Editing a nanobody against a histidine phosphatase family protein

The starting design was a nanobody modelled with its CDR3 loop reaching into a pocket of arginines and histidines on the target, a histidine phosphatase family protein from Actinomycetota. Every structure and effect described here was computed, and none was measured. Residues are numbered sequentially along each chain, without an antibody numbering scheme.

Target sequence: MTLYLVRHGSAGARDDSDPHDDDRPLDPIGHQQAERIRDWLVHESPVVVRSSPYRRCVQTVDPLAAALGLDVVVDERLAEGTPIEESWALVEELVTTTAVLCSHGDVIPELVSRAQRRGMVVPGKSGCSKGSVWALRHWDDRTFATGLYTPVRV

Starting nanobody: QVQLVESGGGLAKPGGSLRLSCVATGTISRIYDAGWYRQAPGKDRELVAEIEGNGDTDYADSVKGRFTISRDDAKNAVYLQMSDLKSEDTAVYYCNIDAKVPGSPSKDGDDYWGQGTRVTVSS

Computed backbone of the complex, before any changes:
């Protein structure tokens, strides 16, 4: 069972004057990243696809969910600014499944950091690029045994 | 408020070298990715080189072996060392940084772009 943590793809520049940043869509590079994520993760056979309510997050995993015949389930515990305890509780709910969670650059590093402090080994490199994927494997009641980071470049 | 300032562009002869610099003004708490893009007249903007926070790099095929991207997070700077320049490298070069800035309403991080620096390679 593998938990995949996906940071939303490229979405252009933030407009600080726009009160609806949650509606900002993927740009063309972000859409290409979403297609590559689909092409990769469809072969991992996830049974759950969840996303932050932010449009750019939903769009990042929409192609994957469509290819699997699944709905993207919006979960506020993946939203920008969510306290670690809420997002970690979601992780704990899904450790017995192969699942994909799409979220943000503040949420994903906190989840990975907690897993590492509890003993998760990262044999490769770390990061949090837009469109990147963390694969967390082998839950042991407290944490995952290993985490593998893969950037998705187009 | 963060702004990216590119420098180091100019005129070069074929086979020559230039070093582009991109320095962010203001305070940055974290840089996720940084890159250089270029746009020749009448063409679309294209990725030249990208460097991740972990040091991983990626290059366009047309520049592999000739260009080297680097970053210095202590200086909030990104560099492109260009060697063995060709006329095909003539373009405006843009710096891009995906970064988290203190006091920004975005906790996720944002893309910042420079205004561009011109590189001209001609005899």
């Amino acid at each position: 069972m593998t938990l995949y943590l996906v940071r939303h793809g490229s979405a252009g520049a933030r407009d600080d004057s726009d009160p609806h940043d949650d509606d900002r869509p993927l740009d063309p590079i972000g859409h290409q990243q979403a297609e590559r994520i689909r092409d990769w993760l469809v072969h991992e056979s996830p049974v759950v696809v969840r996303s932050s309510p932010y449009r750019r997050c939903v769009q990042t995993v929409d192609p994957l969910a469509a290819a699997l015949g699944l709905d993207v389930v919006v979960d506020e515990r993946l939203a920008e600014g969510t306290p670690i305890e809420e997002s970690w509780a979601l992780v704990e709910e899904l450790v017995t499944t192969t699942a994909v969670l799409c979220s943000h650059g503040d949420v994903i590093p906190e989840l990975v950091s907690r897993a590492q402090r509890r003993g998760m080994v990262v044999p490769g490199k770390s990061g949090c690029s837009k469109g990147s994927v963390w694969a967390l494997r082998h839950w042991d009641d407290r944490t995952f045994a290993t985490g593998l980071y893969t950037p998705v470049r187009v | 408020q963060v702004q990216l300032v590119e420098s180091g562009g100019g005129l070069a002869k074929p086979g020559g070298s230039l070093r582009l610099s991109c320095v962010a003004t203001g305070t940055i708490s974290r840089i996720y990715d940084a890159g250089w893009y270029r746009q020749a007249p009448g063409k679309d903007r294209e990725l030249v080189a990208e460097i991740e926070g972990n040091g991983d790099t990626d290059y366009a095929d047309s520049v592999k072996g000739r260009f080297t991207i680097s970053r210095d997070d202590a200086k909030n700077a990104v560099y492109l060392q260009m060697s063995d320049l060709k006329s095909e490298d003539t373009a405006v070069y843009y710096c891009n940084i995906d970064a988290k800035v203190p006091g920004s309403p975005s906790k996720d991080g944002d893309d910042y772009w420079g205004q561009g620096t011109r590189v001209t390679v001609s005899s």

The binder's D108 sat in that pocket, forming salt bridges with target R7 and R56 and hydrogen bonds with H8, H104 and the backbone of G105. Around it, binder D98, D110 and D111 paired with the target's positive R7, R24 and K130. CDR1 touched target R7, G105, C128 and S129, while CDR2 lay against K125, Y149 and R153.

Round 1 made the mutant S106P with D110L, and predicted binding was diminished. The serine had hydrogen-bonded to target E80 and the aspartate had paired with R24. Neither new side chain could do the same, and the variant could not be placed reliably.

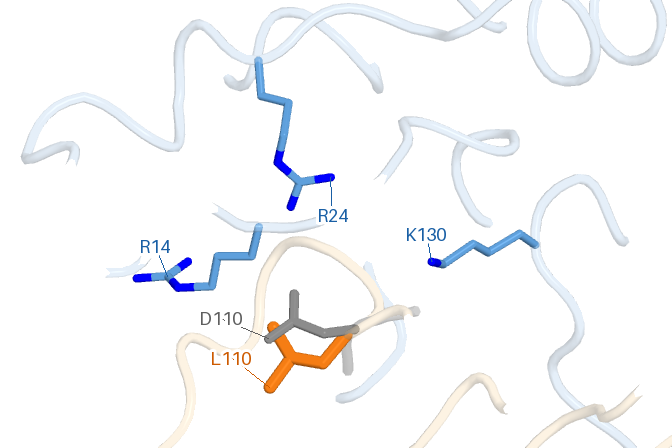
D110L is overlaid on the earlier pose near target R14, R24 and K130, with the old side chain gray, the new one orange and target residues blue. Each close-up shows one of several predicted models, with close polar atoms joined by dashes; a bond that most other predictions lack is treated as absent in the text.

In round 2, predicted affinity after Y32R and G109R was reduced. The tyrosine had rested against target R7 and C128, and the glycine had grazed R7. Adding positive charges beside that arginine may have caused repulsion, though no dependable pose emerged.

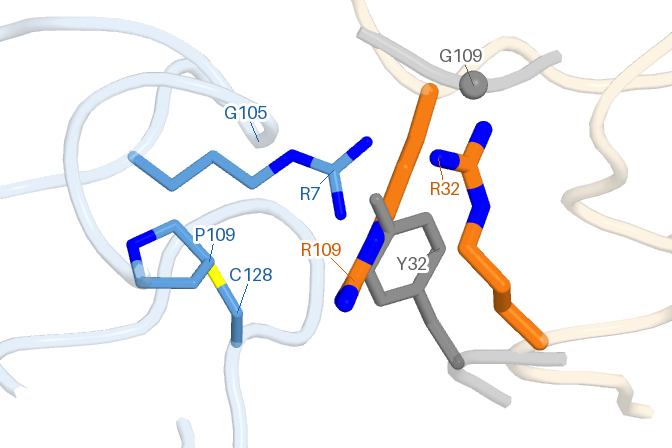
Y32R and G109R are shown with target R7, G105 and C128.

The K107R and D108Y variant of round 3 seemed, by prediction, to bind less strongly than the incumbent, the best design so far. The lysine had lain against target E80 and D106. The new pose was uncertain, but a bulky, neutral tyrosine could not replace the aspartate's salt bridges in the pocket.

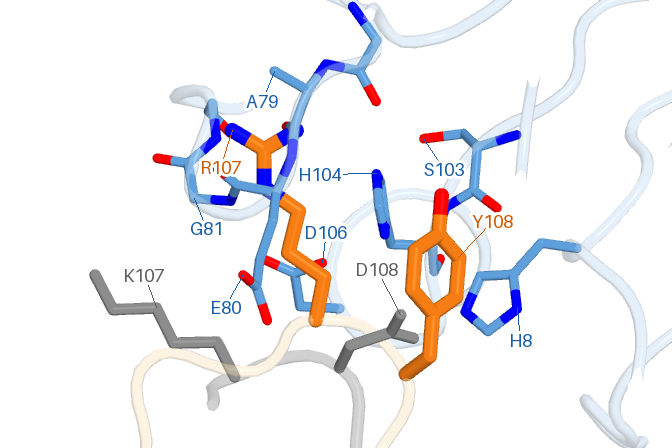
K107R and D108Y are overlaid on the earlier pose near target H8, E80, H104 and D106.

After S106P and D110E in round 4, computed affinity was lower, and the binder's placement was unresolved. Glutamate kept the charge that had faced target R24, so suspicion fell on the proline shared with round 1, although it was never tested alone.

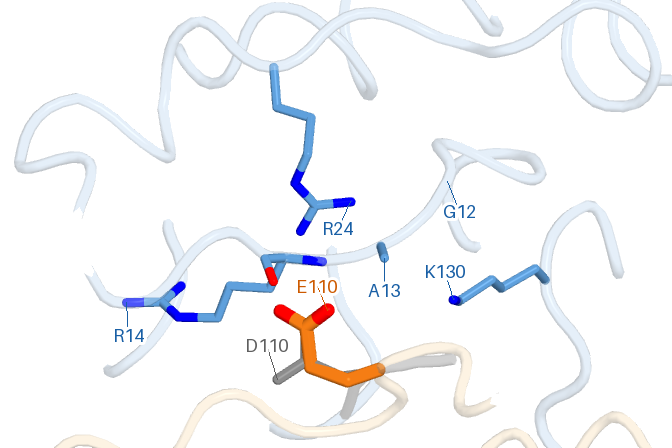
D110E is overlaid on the earlier pose near target R14, R24 and K130.

Round 5 made the mutant D108E, and predicted binding was preserved. The longer acid still reached target R7, R56, H8 and H104, suggesting that the pocket accepted either carboxylate. The starting design remained the incumbent.

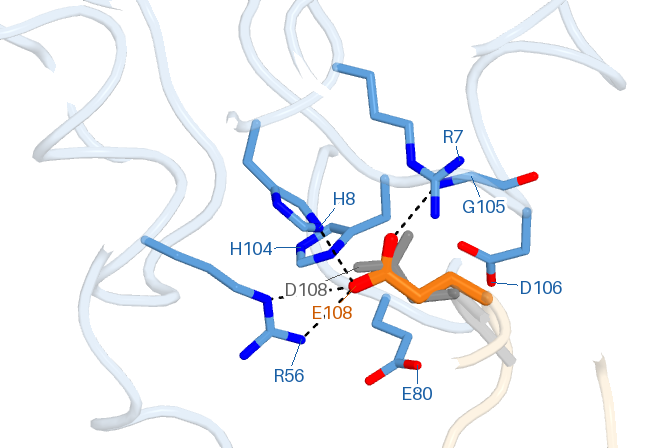
D108E is shown among target R7, H8, R56 and H104.

Modelled affinity after D56Y and D108H, in round 6, was reduced, with no trustworthy pose. Binder D56 had leaned on target K125. As in round 3, losing the pocket's acid was a plausible cause, but the two edits could not be separated.

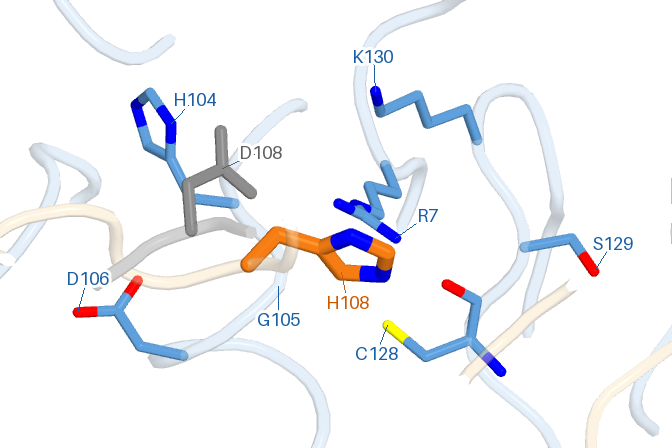
D108H is overlaid on the earlier pose near target R7, H104 and G105.

Round 7's variant, D33F with P105I, was predicted to bind less strongly than the incumbent. The aspartate had hydrogen-bonded to target S129 and the proline had rested on R14. Larger hydrophobic groups may have suited this polar surface poorly, but there was no clear pose to inspect.

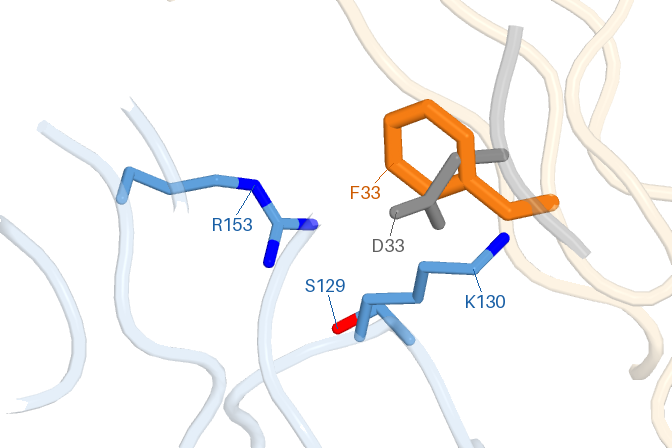
D33F is shown beside target S129, K130 and R153.

After D98E in round 8, expected affinity was about the same, and the edit was set aside. The aspartate had bridged target R7 and K130. Glutamate retained the charge, though the complex was too uncertain to show its contacts.

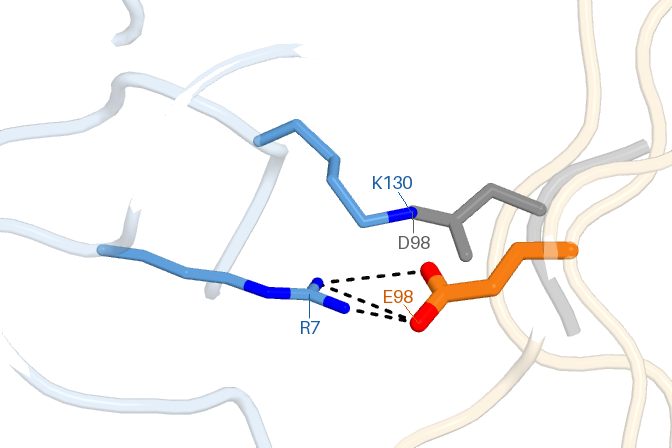
D98E is shown with target R7 and K130.

Round 9 combined P105R with D108E, and predicted binding was enhanced. Binder E108 held the pocket's salt bridges, while R105 gave up the proline's contact with target R14 and found no steady partner. Elsewhere, binder D56 gained a hydrogen bond to the backbone of target S126. D108E alone had been neutral, and the contacts did not clearly explain the pair's advantage. Both edits entered the incumbent.

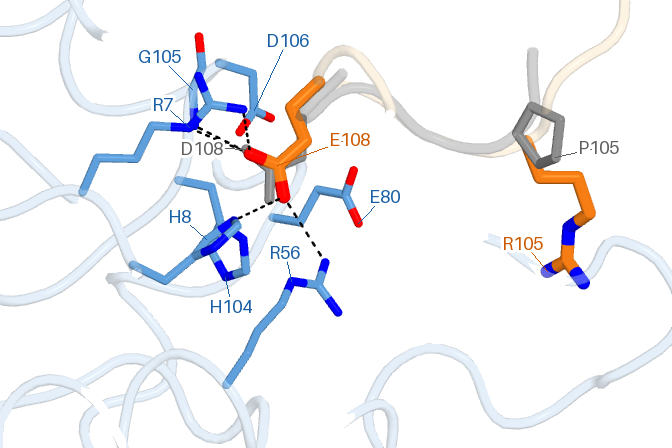
P105R and D108E are shown with target R7, H8, R56 and H104.

In round 10, computed affinity after K107R was reduced. Arginine kept the backbone hydrogen bond to target E80 but no longer packed against that residue, and binder D56 lost its bond to target S126. The slimmer lysine perhaps fitted this acidic edge better, and it stayed.

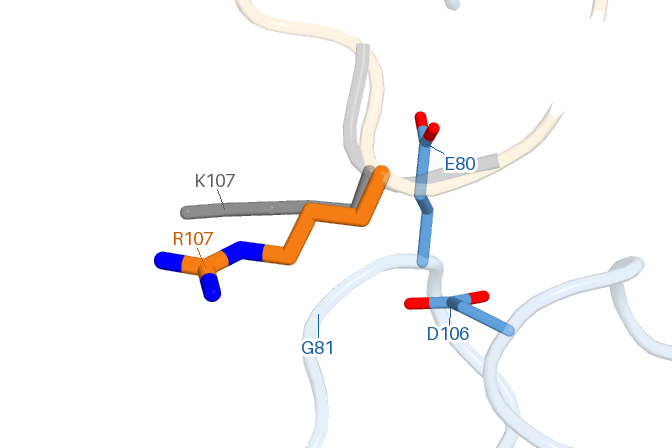
K107R is shown against target E80, G81 and D106.

The A34M and D98E variant of round 11 appeared, in the model, to bind more strongly than the incumbent, and replaced it. Binder E98 kept the salt bridge to target R7 but lost K130, which now bonded to the backbone of binder G109. Position 34 had no stable target contact before or after. Methionine may have helped position the loops, but it was never tried alone.

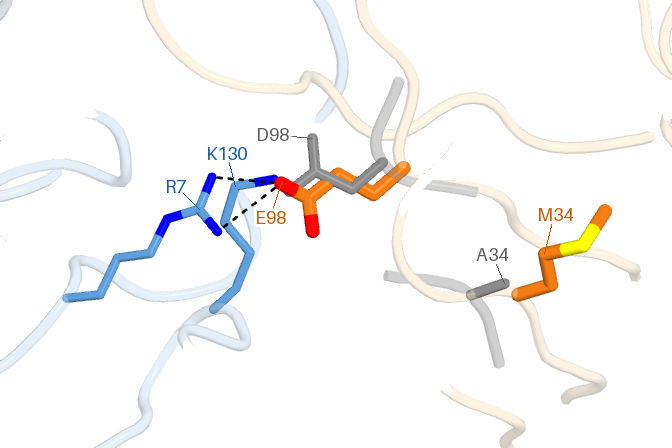
A34M and D98E are shown with target R7 and K130.

After E108D in round 12, predicted affinity was much lower, so glutamate stayed. Aspartate made the same salt bridges, but sat near the negative charge of target D106 as well as E80, and binder D58 lost its salt bridge to target R153. Given the tie in round 5, the longer side chain apparently mattered only alongside the other accumulated edits.

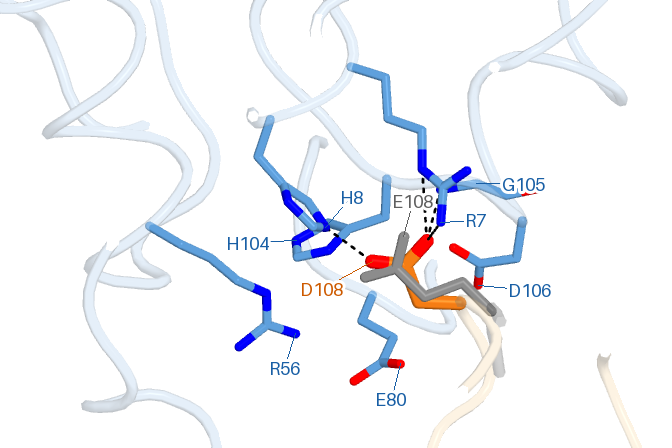
E108D is shown among target R7, R56, E80 and D106.

Round 13 made the mutant D56N, and modelled binding was enhanced. The amide still lay against target K125 and hydrogen-bonded to the backbone of S126. Binder N54 also gained a bond to that backbone, and binder E52 gained bonds to target S129 and Y149. Unlike a charged aspartate, asparagine can donate a side-chain hydrogen bond, which may have helped seat CDR2. The edit was carried forward.

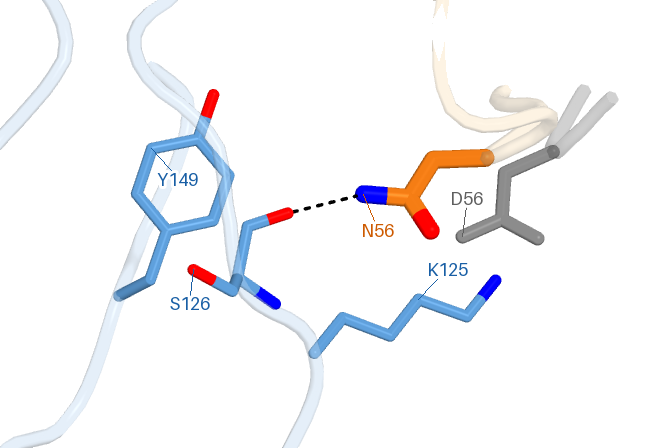
D56N is shown beside target K125, S126 and Y149.

Predicted affinity after R105P, in round 14, was improved. The arginine had sat close to target R14, positive against positive. The restored proline nestled against R14 instead, and binder S106 gained a hydrogen bond to it. Relief of repulsion probably contributed, and this reversion became the incumbent: an edit accepted as half of a pair had been worth revisiting.

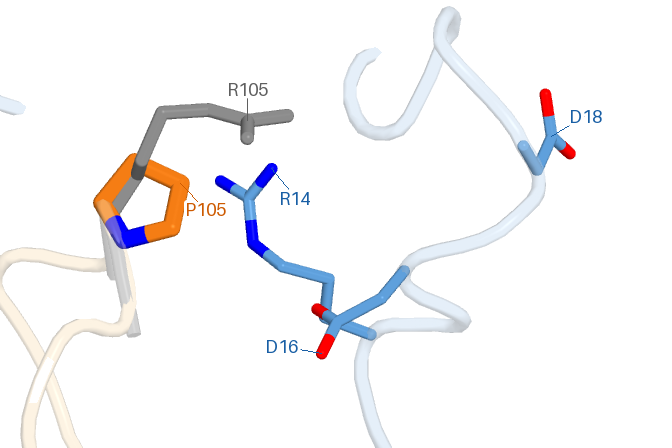
R105P is shown near target R14, D16 and D18.

Round 15's variant, D33T with D111P, was predicted to bind far less strongly than the incumbent. Binder D33 had only brushed target S129, and threonine made no lasting contact. Binder D111 had more to lose: a salt bridge to target K130, a hydrogen bond to S10 and a backbone bond to G12. Proline, lacking both the charge and a backbone NH, kept none of them.

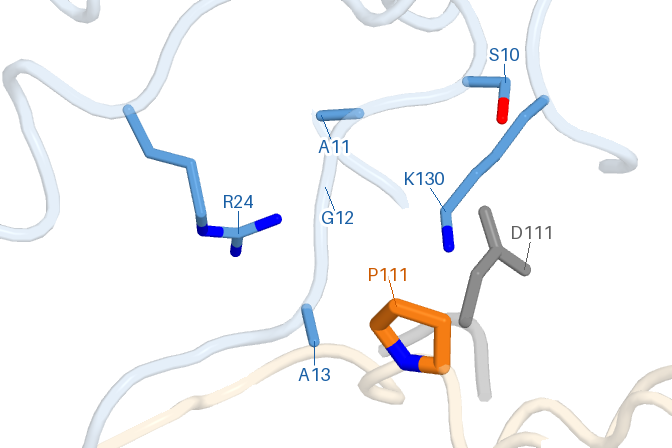
D111P is shown with target S10, G12 and K130.

After Y59F in round 16, computed affinity was essentially the same. Neither ring engaged the target steadily, so the hydroxyl presumably mattered little. The incumbent kept its tyrosine.

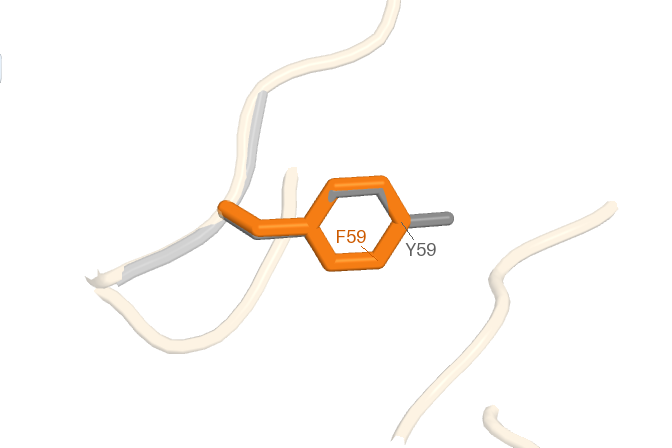
Y59F is shown with no target residue close enough to draw.

Round 17 made the mutant D111L, and predicted binding was greatly diminished. Leucine merely skimmed target S10, G12 and A13, without the aspartate's hydrogen bonds or its bridge to K130. The edit was dropped, and it suggested that losing D111 could have been enough to explain round 15.

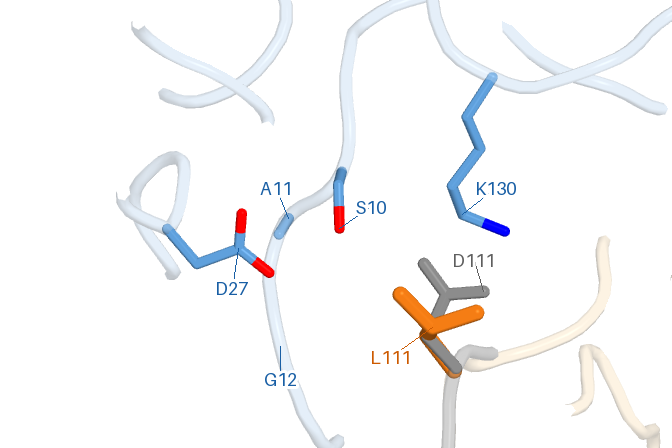
D111L is shown with target S10, G12, D27 and K130.

In round 18, modelled affinity after E52M was sharply reduced. The glutamate had hydrogen-bonded to target Y149, whereas methionine only grazed S126 and G127. Binder D110 and D111 also lost hydrogen bonds to target R14 and S10, hinting that this CDR2 contact helped align the wider interface. The incumbent stood.

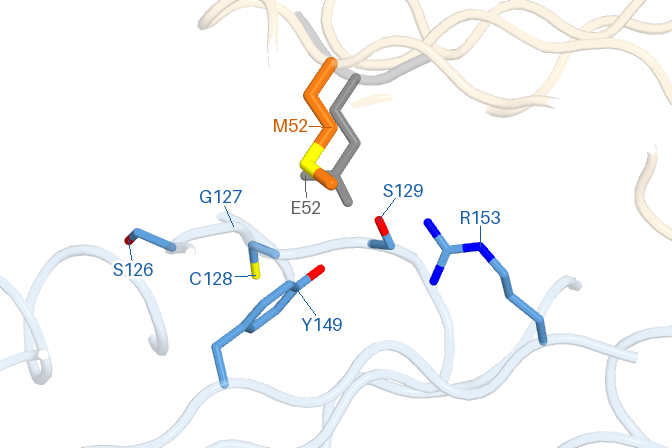
E52M is shown near target S126, G127 and Y149.

The best design overall was therefore the one from round 14, which carried A34M, D56N, D98E and D108E. Its interface was modelled with confidence, and it was predicted to bind far better than the start.

Final nanobody: QVQLVESGGGLAKPGGSLRLSCVATGTISRIYDMGWYRQAPGKDRELVAEIEGNGNTDYADSVKGRFTISRDDAKNAVYLQMSDLKSEDTAVYYCNIEAKVPGSPSKEGDDYWGQGTRVTVSS

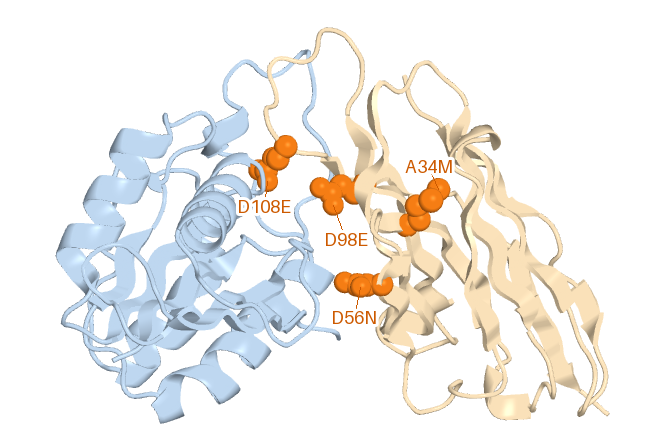
The whole final complex is shown with the target pale blue, the binder pale orange and the side chains that differ from the start as orange spheres.

For this target, the predictions favored an acidic CDR3. At its center they preferred glutamate at binder position 108, reaching target R7, R56, H8 and H104. They also favored aspartate at 111, facing target S10, G12 and K130. An acid at 98 paired with target R7 and K130, and D110 with target R24, though neither charge was removed in isolation.

Around that core, the predictions favored proline over arginine at binder position 105 beside target R14, and lysine over arginine at 107. In CDR2 they favored hydrogen-bonding side chains, with glutamate at 52 for target Y149 and asparagine at 56 for the backbone of target S126. They argued against hydrophobic replacements at binder positions 52 and 111 and, on the weaker evidence of paired edits, against proline at 106, added arginines near target R7, and giving up the acid at 108.